Student: The target is a NADAR domain-containing protein, with this sequence: MSEAEQQRFTFFWQAHSPFSQWHPSDFTVDGVRYVCAEQYMMAGKARLFGDNEALASILSSKSPKTHKALGRKVRDFDNTRWEKARERIVYEGNRAKFTQSPELLKALLATAGTELVEASPVDRIWGVGLDEEDPRILHPAKWRGLNLLGKVLTKLREDLLAEGVTEASSAES

The starting nanobody is: DVQLVESGGGLVQPGGSLRLSCAASESIFNKKLMAWYRQGPGEQRELVAVISSKGETDYADSVKGRFTISRDNAKNMVYLLMSNLRPEDTAVYYCNRVQSDPWGQGTQVTVSS

This is the structural model for those sequences.
Amino acid sequence: MSEAEQQRFTFFWQAHSPFSQWHPSDFTVDGVRYVCAEQYMMAGKARLFGDNEALASILSSKSPKTHKALGRKVRDFDNTRWEKARERIVYEGNRAKFTQSPELLKALLATAGTELVEASPVDRIWGVGLDEEDPRILHPAKWRGLNLLGKVLTKLREDLLAEGVTEASSAES
Amino acid sequence: DVQLVESGGGLVQPGGSLRLSCAASESIFNKKLMAWYRQGPGEQRELVAVISSKGETDYADSVKGRFTISRDNAKNMVYLLMSNLRPEDTAVYYCNRVQSDPWGQGTQVTVSS
Repeated sequence: MSEAEQQRFTFFWQAHSPFSQWHPSDFTVDGVRYVCAEQYMMAGKARLFGDNEALASILSSKSPKTHKALGRKVRDFDNTRWEKARERIVYEGNRAKFTQSPELLKALLATAGTELVEASPVDRIWGVGLDEEDPRILHPAKWRGLNLLGKVLTKLREDLLAEGVTEASSAES
Repeated sequence: DVQLVESGGGLVQPGGSLRLSCAASESIFNKKLMAWYRQGPGEQRELVAVISSKGETDYADSVKGRFTISRDNAKNMVYLLMSNLRPEDTAVYYCNRVQSDPWGQGTQVTVSS
């Protein structure tokens, strides 16, 4: 890829976007119900480090702000282990989120042909550290963040397309 | 029915200057990243310069230091001041909102002795 005009992006940020970890979304994984992807991610963090008290608190809360705060208190936290697991955990949660809602699935598949980008001016891990009105956002070499959420969602969309998942095929199951 | 009108192109000698203008409809222009692109003979369209509604800019390396993008939000106008033009700057120049599909007719810039 040489220039931004040759690569198209779908920018998203904040809870009103279906692609945000904070977007209200009901889904079930292994018999446990979640109210947003943030809750799944923080529950996965608590499971990874064996903190059953944090896990119980995360699962009993409905607020993504509270989920994030509780995730910061997970005991026996090891950043290296988290960094190795976090993308898989976020992928798993979002796969359930997007495949268990026809409306959310439609929204994800409609981004085909683009790279999803979390245009957060403040998040340099999951987003790019730039808002969508910053001209630098068009050049990945100038991003100030890793865009891990955008990368995970783009991979998820591509995986679902390769598996032949469509809005109609999910309804036939 | 798309209201993107580029103008100001023409024939110019190497080292010369031109100022391109773009009139855009309010719906295309308002609070959006606006850009100039160019397409040379047999080439794909490439991004040349970008400007935010607040006047922040970014340029392709090939034109940095020679071209200046500007905008007039009250008039829904975008401009490209091109200086020290080279034969490789020969192209049809287009303006648009970033990542928008409808294109205007463009304006031809030819740099030739």

Tutor: Every structure and binding outcome here is predicted from models of the complex rather than measured.

Student: How does L33V, in the binder's CDR1, fare?

Tutor: It underperforms the starting design badly in silico. L33 rests against the target's loop residue E133 and helical residues P135 and L138, whereas the mutant cannot be placed reliably. Valine is also hydrophobic, but may be too short to span that patch.

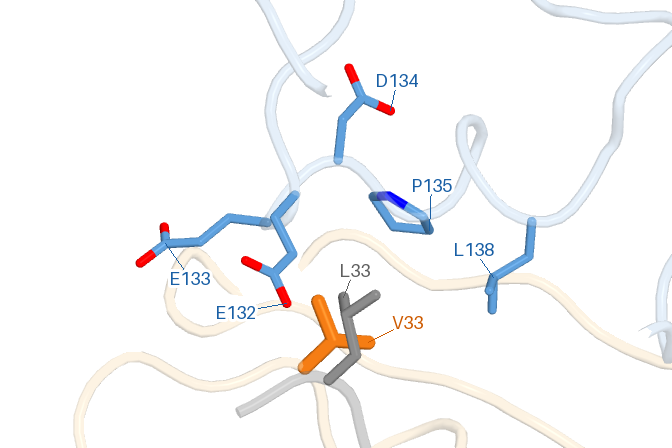
L33V beside target E133, P135 and L138, with the old side chain gray, the new one orange and target residues blue. Only one of the repeated predictions is pictured each time, with dashes for its possible hydrogen bonds; a bond that most other predictions lack is treated as absent in the text.

Student: What about L33R+S52L, which also alters CDR2?

Tutor: That is far inferior by the score. Both original residues touch target P135, and no dependable binding mode emerges without them. Arginine brings charge to a largely nonpolar contact and leucine adds bulk, so either could be responsible.

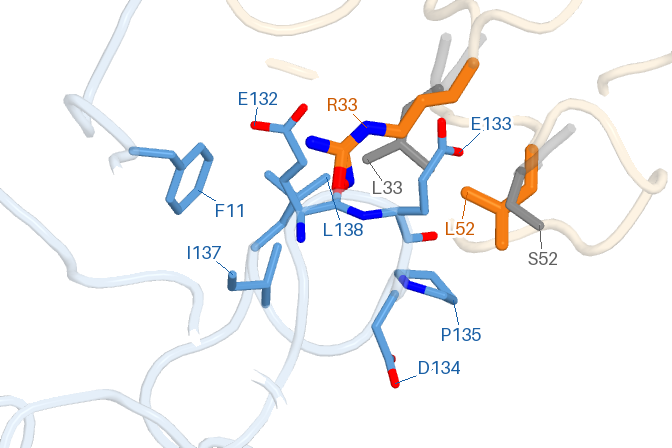
L33R+S52L with target F11, E133, P135 and L138.

Student: And V50T+S52G, both in CDR2?

Tutor: This mutant outperforms the start in silico and becomes the incumbent, the design that further mutations build on. T50 keeps valine's contact with target P135 but loses L138. G52 only grazes target E133 and P135, while binder L33 gains contact with target D134. Removing the serine side chain may let the surfaces settle together, though neither mutation is tested alone.

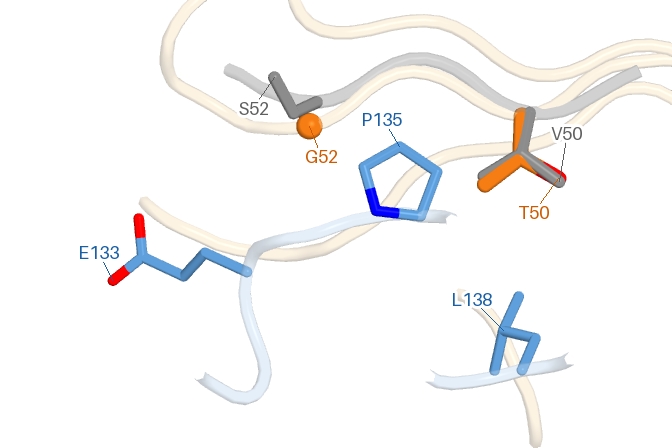
V50T+S52G near target E133, P135 and L138.

Student: What does S100K do in CDR3?

Tutor: By the score, it is greatly inferior to the incumbent. S100 has no lasting contact, and lysine merely brushes target Q6. Meanwhile, target R8 loses both its backbone hydrogen bond with binder Q99 and its salt bridge with binder D101. A residue that contributes no contact can apparently still unsettle its neighbors, perhaps here by bringing positive charge near an arginine.

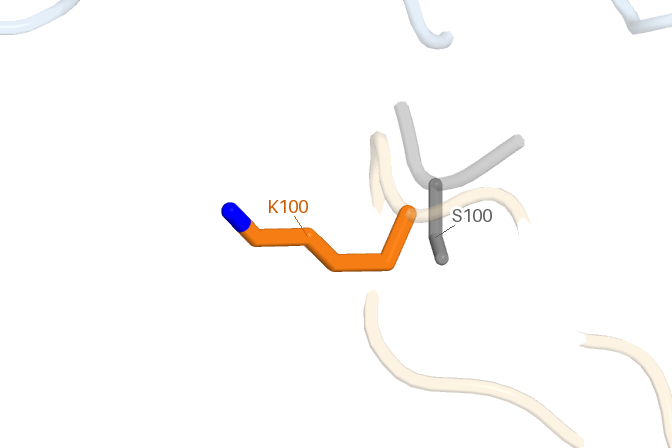
S100K, with no target residue near enough to draw.

Student: How about G52L+D101N?

Tutor: It underperforms heavily in silico, and the modeled complex is uncertain. Leucine may crowd target E133 and P135 where glycine just fits, and neutral asparagine cannot reproduce the salt bridge to target R8. The two effects cannot be separated.

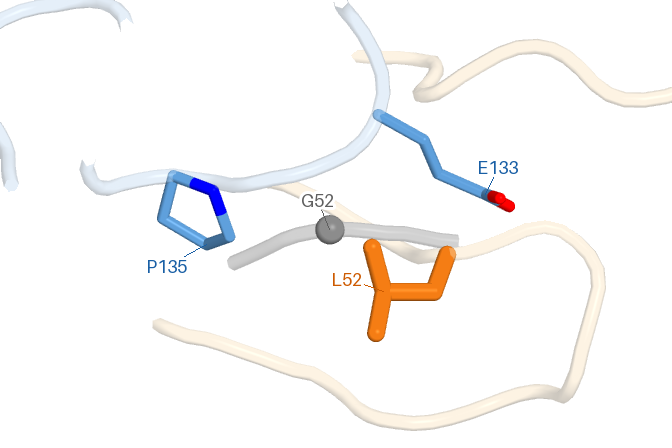
G52L beside target E133 and P135.

Student: What happens with V98Y, in CDR3?

Tutor: The mutant is much inferior by the score. V98 makes a compact hydrophobic contact with target L138, while the tyrosine version finds no convincing placement. Its large ring probably fits that space poorly.

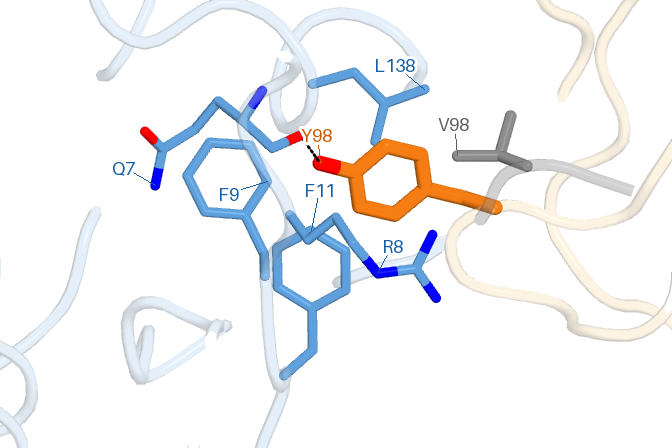
V98Y with target R8, F9, F11 and L138.

Student: And I51T+D58Y, in CDR2?

Tutor: It is about level by the score, so the incumbent stays. Position 51 skims target P135 with either side chain. D58 hydrogen-bonds to target H139 and forms a salt bridge with target K142, whereas tyrosine lies against H139. That packing may compensate for the lost polar bonds.

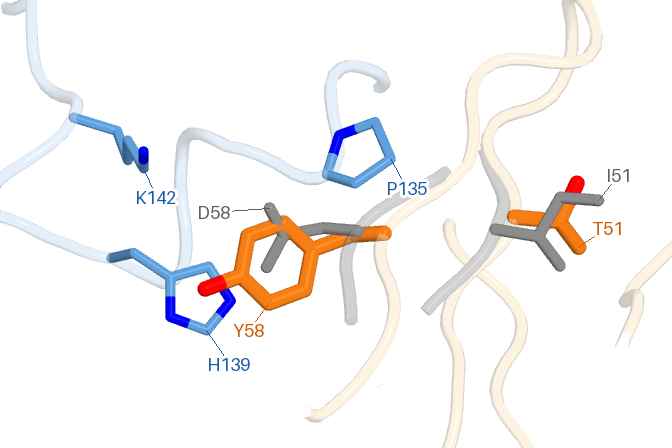
I51T+D58Y near target P135, H139 and K142.

Student: How does T57L+V98I compare?

Tutor: It underperforms the incumbent in silico. Binder position 57 still grazes target P135, and position 98 still sits against target L138, so the contacts do not explain the decline.

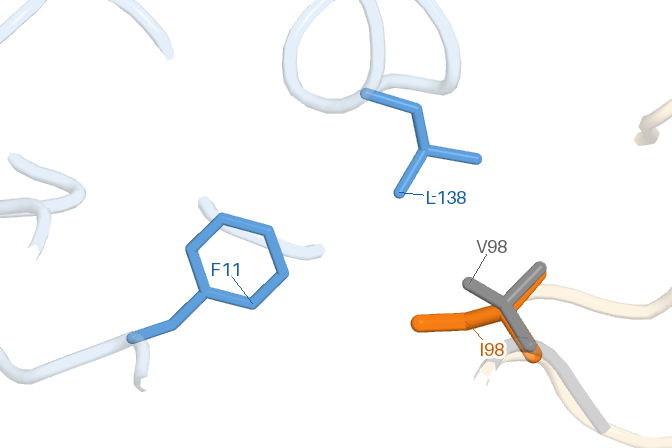
V98I alongside target F11 and L138.

Student: What comes of L33H+S53T?

Tutor: By the score, it is inferior by a wide margin. In the incumbent, L33 lies across target E132 through P135 and L138, and S53 in CDR2 hydrogen-bonds to target E133. The mutant has no trustworthy arrangement. Histidine may be too polar, or threonine's extra methyl group may disturb the hydrogen bond.

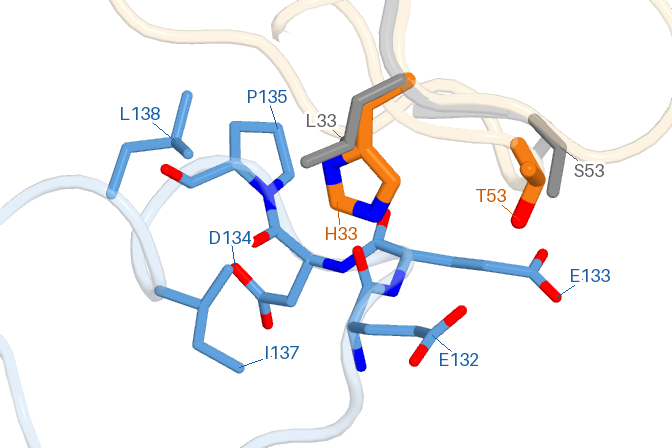
L33H+S53T laid onto the earlier design's pose, with target E132, E133, P135 and L138.

Student: And L33F+D58E?

Tutor: This pair underperforms sharply in silico. With no reliable complex, neither the packing around target P135 nor the bonds to target H139 and K142 can be confirmed. Phenylalanine remains hydrophobic and glutamate remains acidic, which suggests that size or shape matters at one or both positions.

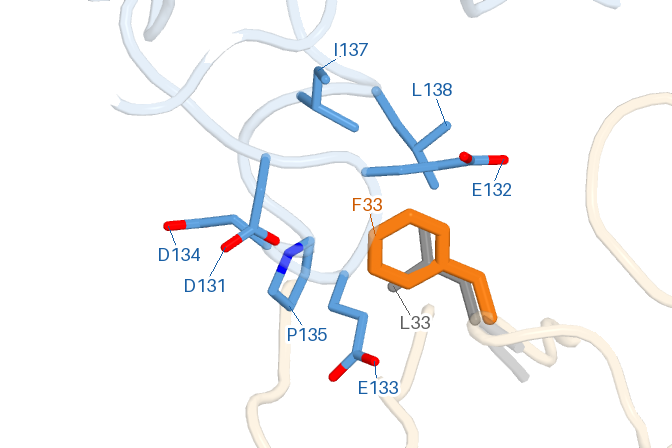
L33F among target E132, E133, D134, P135 and L138.

Student: What about G52Y alone?

Tutor: It is far inferior by the score. Glycine's light touch on target E133 and P135 gives way to an unresolved binding mode. Together with both mutants carrying leucine here, this suggests that position 52 has very little room.

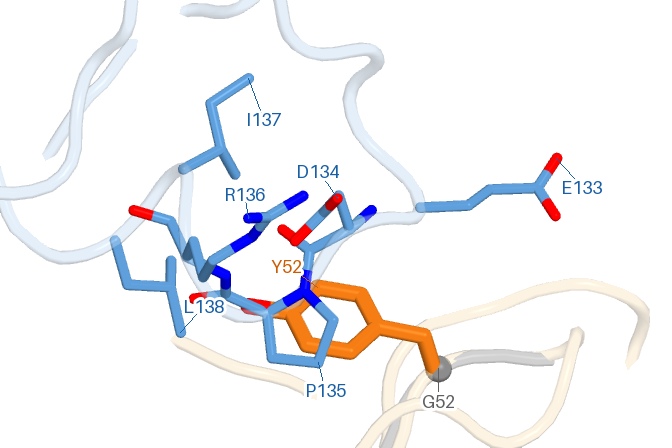
G52Y superimposed on the earlier design's pose, near target E133, D134 and P135.

Student: How does Q99V, in CDR3, do?

Tutor: In silico, it underperforms severely. Q99 makes a backbone hydrogen bond with target R8, and both touches target F9 and hydrogen-bonds to its backbone. The mutant cannot be positioned with confidence. Valine lacks glutamine's reach and amide group, which probably help it engage this strand.

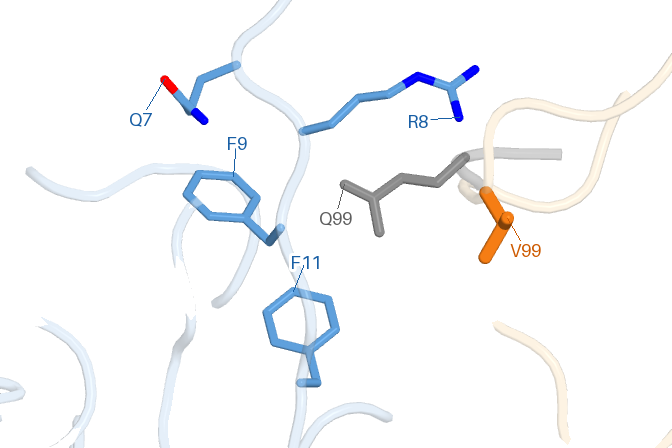
Q99V laid onto the earlier design's pose, with target Q7, R8, F9 and F11.

Student: And V98T+D101S?

Tutor: The result is greatly inferior by the score. T98 gives up target L138 and only brushes F9, while S101 loses the salt bridge to target R8. The binder also loses the hydrogen bonds from S53 to target E133 and from Q99 to target R8, plus L33's contact with target D134. Binder L33 gains a backbone hydrogen bond with target E133, and binder L47 and D58 now touch target L138 and P135 respectively, but these gains apparently fall short.

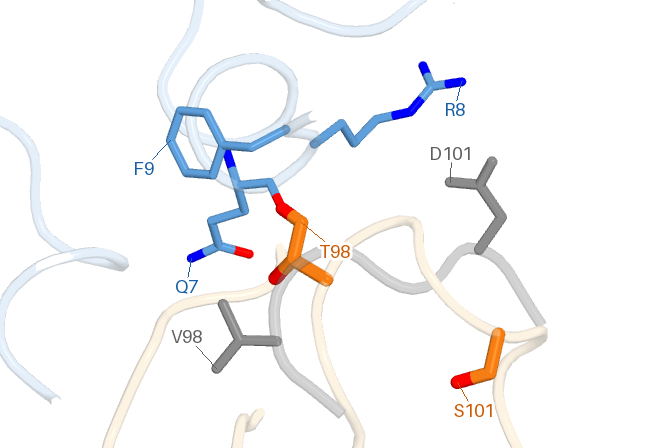
V98T+D101S near target Q7, R8 and F9, with the old binder laid onto the new pose.

Student: What does N30G+K31Y do in CDR1?

Tutor: It is superior by the score, and both mutations join V50T+S52G in the incumbent. Neither new residue makes a steady contact, and K31's faint touch on target E133 disappears. However, neighboring binder K32 now lies against target E132 and E133, forming a salt bridge with E132, while binder L33 loses target D134. One or both mutations may reshape CDR1 so that an existing lysine reaches the acidic loop.

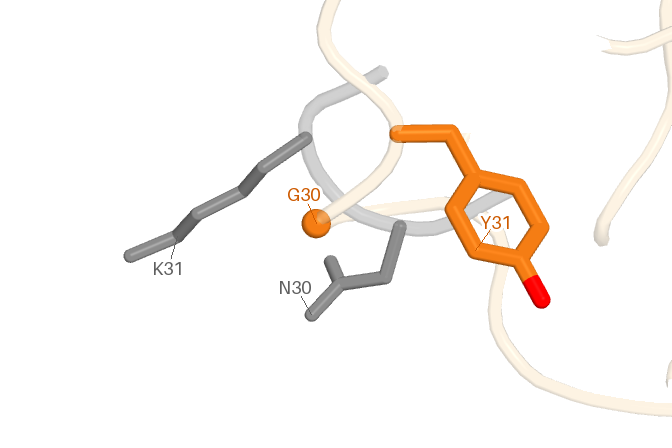
N30G+K31Y with the old binder laid onto the new pose and no target residue close enough to draw.

Student: How about E56L, in CDR2?

Tutor: It outperforms the incumbent in silico and is carried forward. E56 touches target P135, and in the starting model its negative charge sits near target D134. Leucine nestles against both, and binder K54 gains packing and a salt bridge with target E133. The benefit plausibly comes from removing repulsion while adding nonpolar surface.

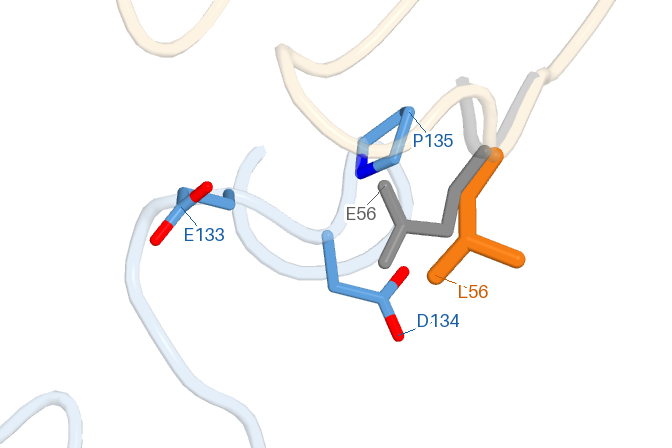
E56L beside target E133, D134 and P135.

Student: And I51F+V98L?

Tutor: That mutant is much inferior by the score. I51 scarcely reaches target P135 and V98 rests on target L138, but their replacements yield no credible complex. Phenylalanine could distort CDR2, or leucine could fit poorly in valine's place.

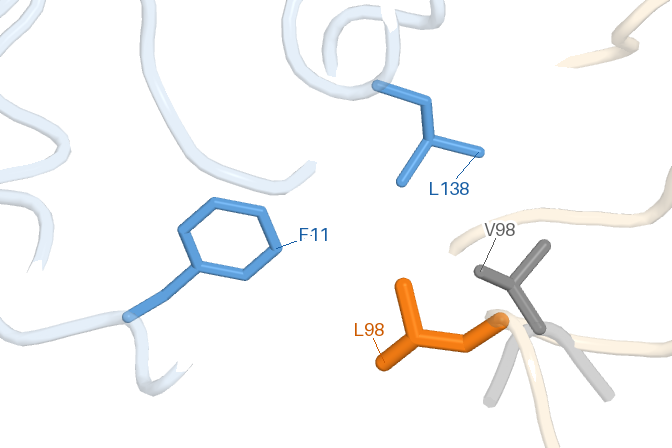
V98L with target F11 and L138.

Student: Which design is best overall?

Tutor: The one carrying N30G+K31Y+V50T+S52G+E56L. It is far superior to the start by the score, and its interface is confidently predicted. Its sequence is: DVQLVESGGGLVQPGGSLRLSCAASESIFGYKLMAWYRQGPGEQRELVATIGSKGLTDYADSVKGRFTISRDNAKNMVYLLMSNLRPEDTAVYYCNRVQSDPWGQGTQVTVSS

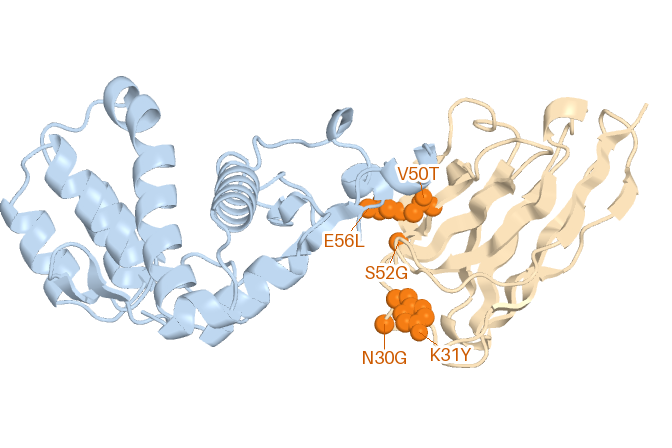
The whole final complex, with the target pale blue, the binder pale orange and side chains that differ from the start as orange spheres.

Student: What does this target want from a binder?

Tutor: The predictions favor a close fit around target P135 and L138, with hydrophobic leucine at binder positions 33 and 56, valine at 98, and the compact pairing of T50 and G52. Along the target's acidic loop, E132 through D134, they favor positive or hydrogen-bonding partners, namely binder K32, K54 and S53, and no negative charge at 56. The G30 and Y31 pair seems to help indirectly.

On the target strand, the models favor binder Q99's hydrogen bonds to R8 and F9, and an acidic D101 opposite R8. Binder D58 engages target H139 and K142, although tyrosine is tolerated alongside I51T. Framework residues Q44 and R45 also touch target S2 and E3, but their importance is untested.

The predictions argue against bulk at binder position 52, lysine at 100 and valine at 99. Every mutant replacing L33, V98 or D101 also underperforms in silico, though many carry a second mutation, so even conservative changes there deserve caution.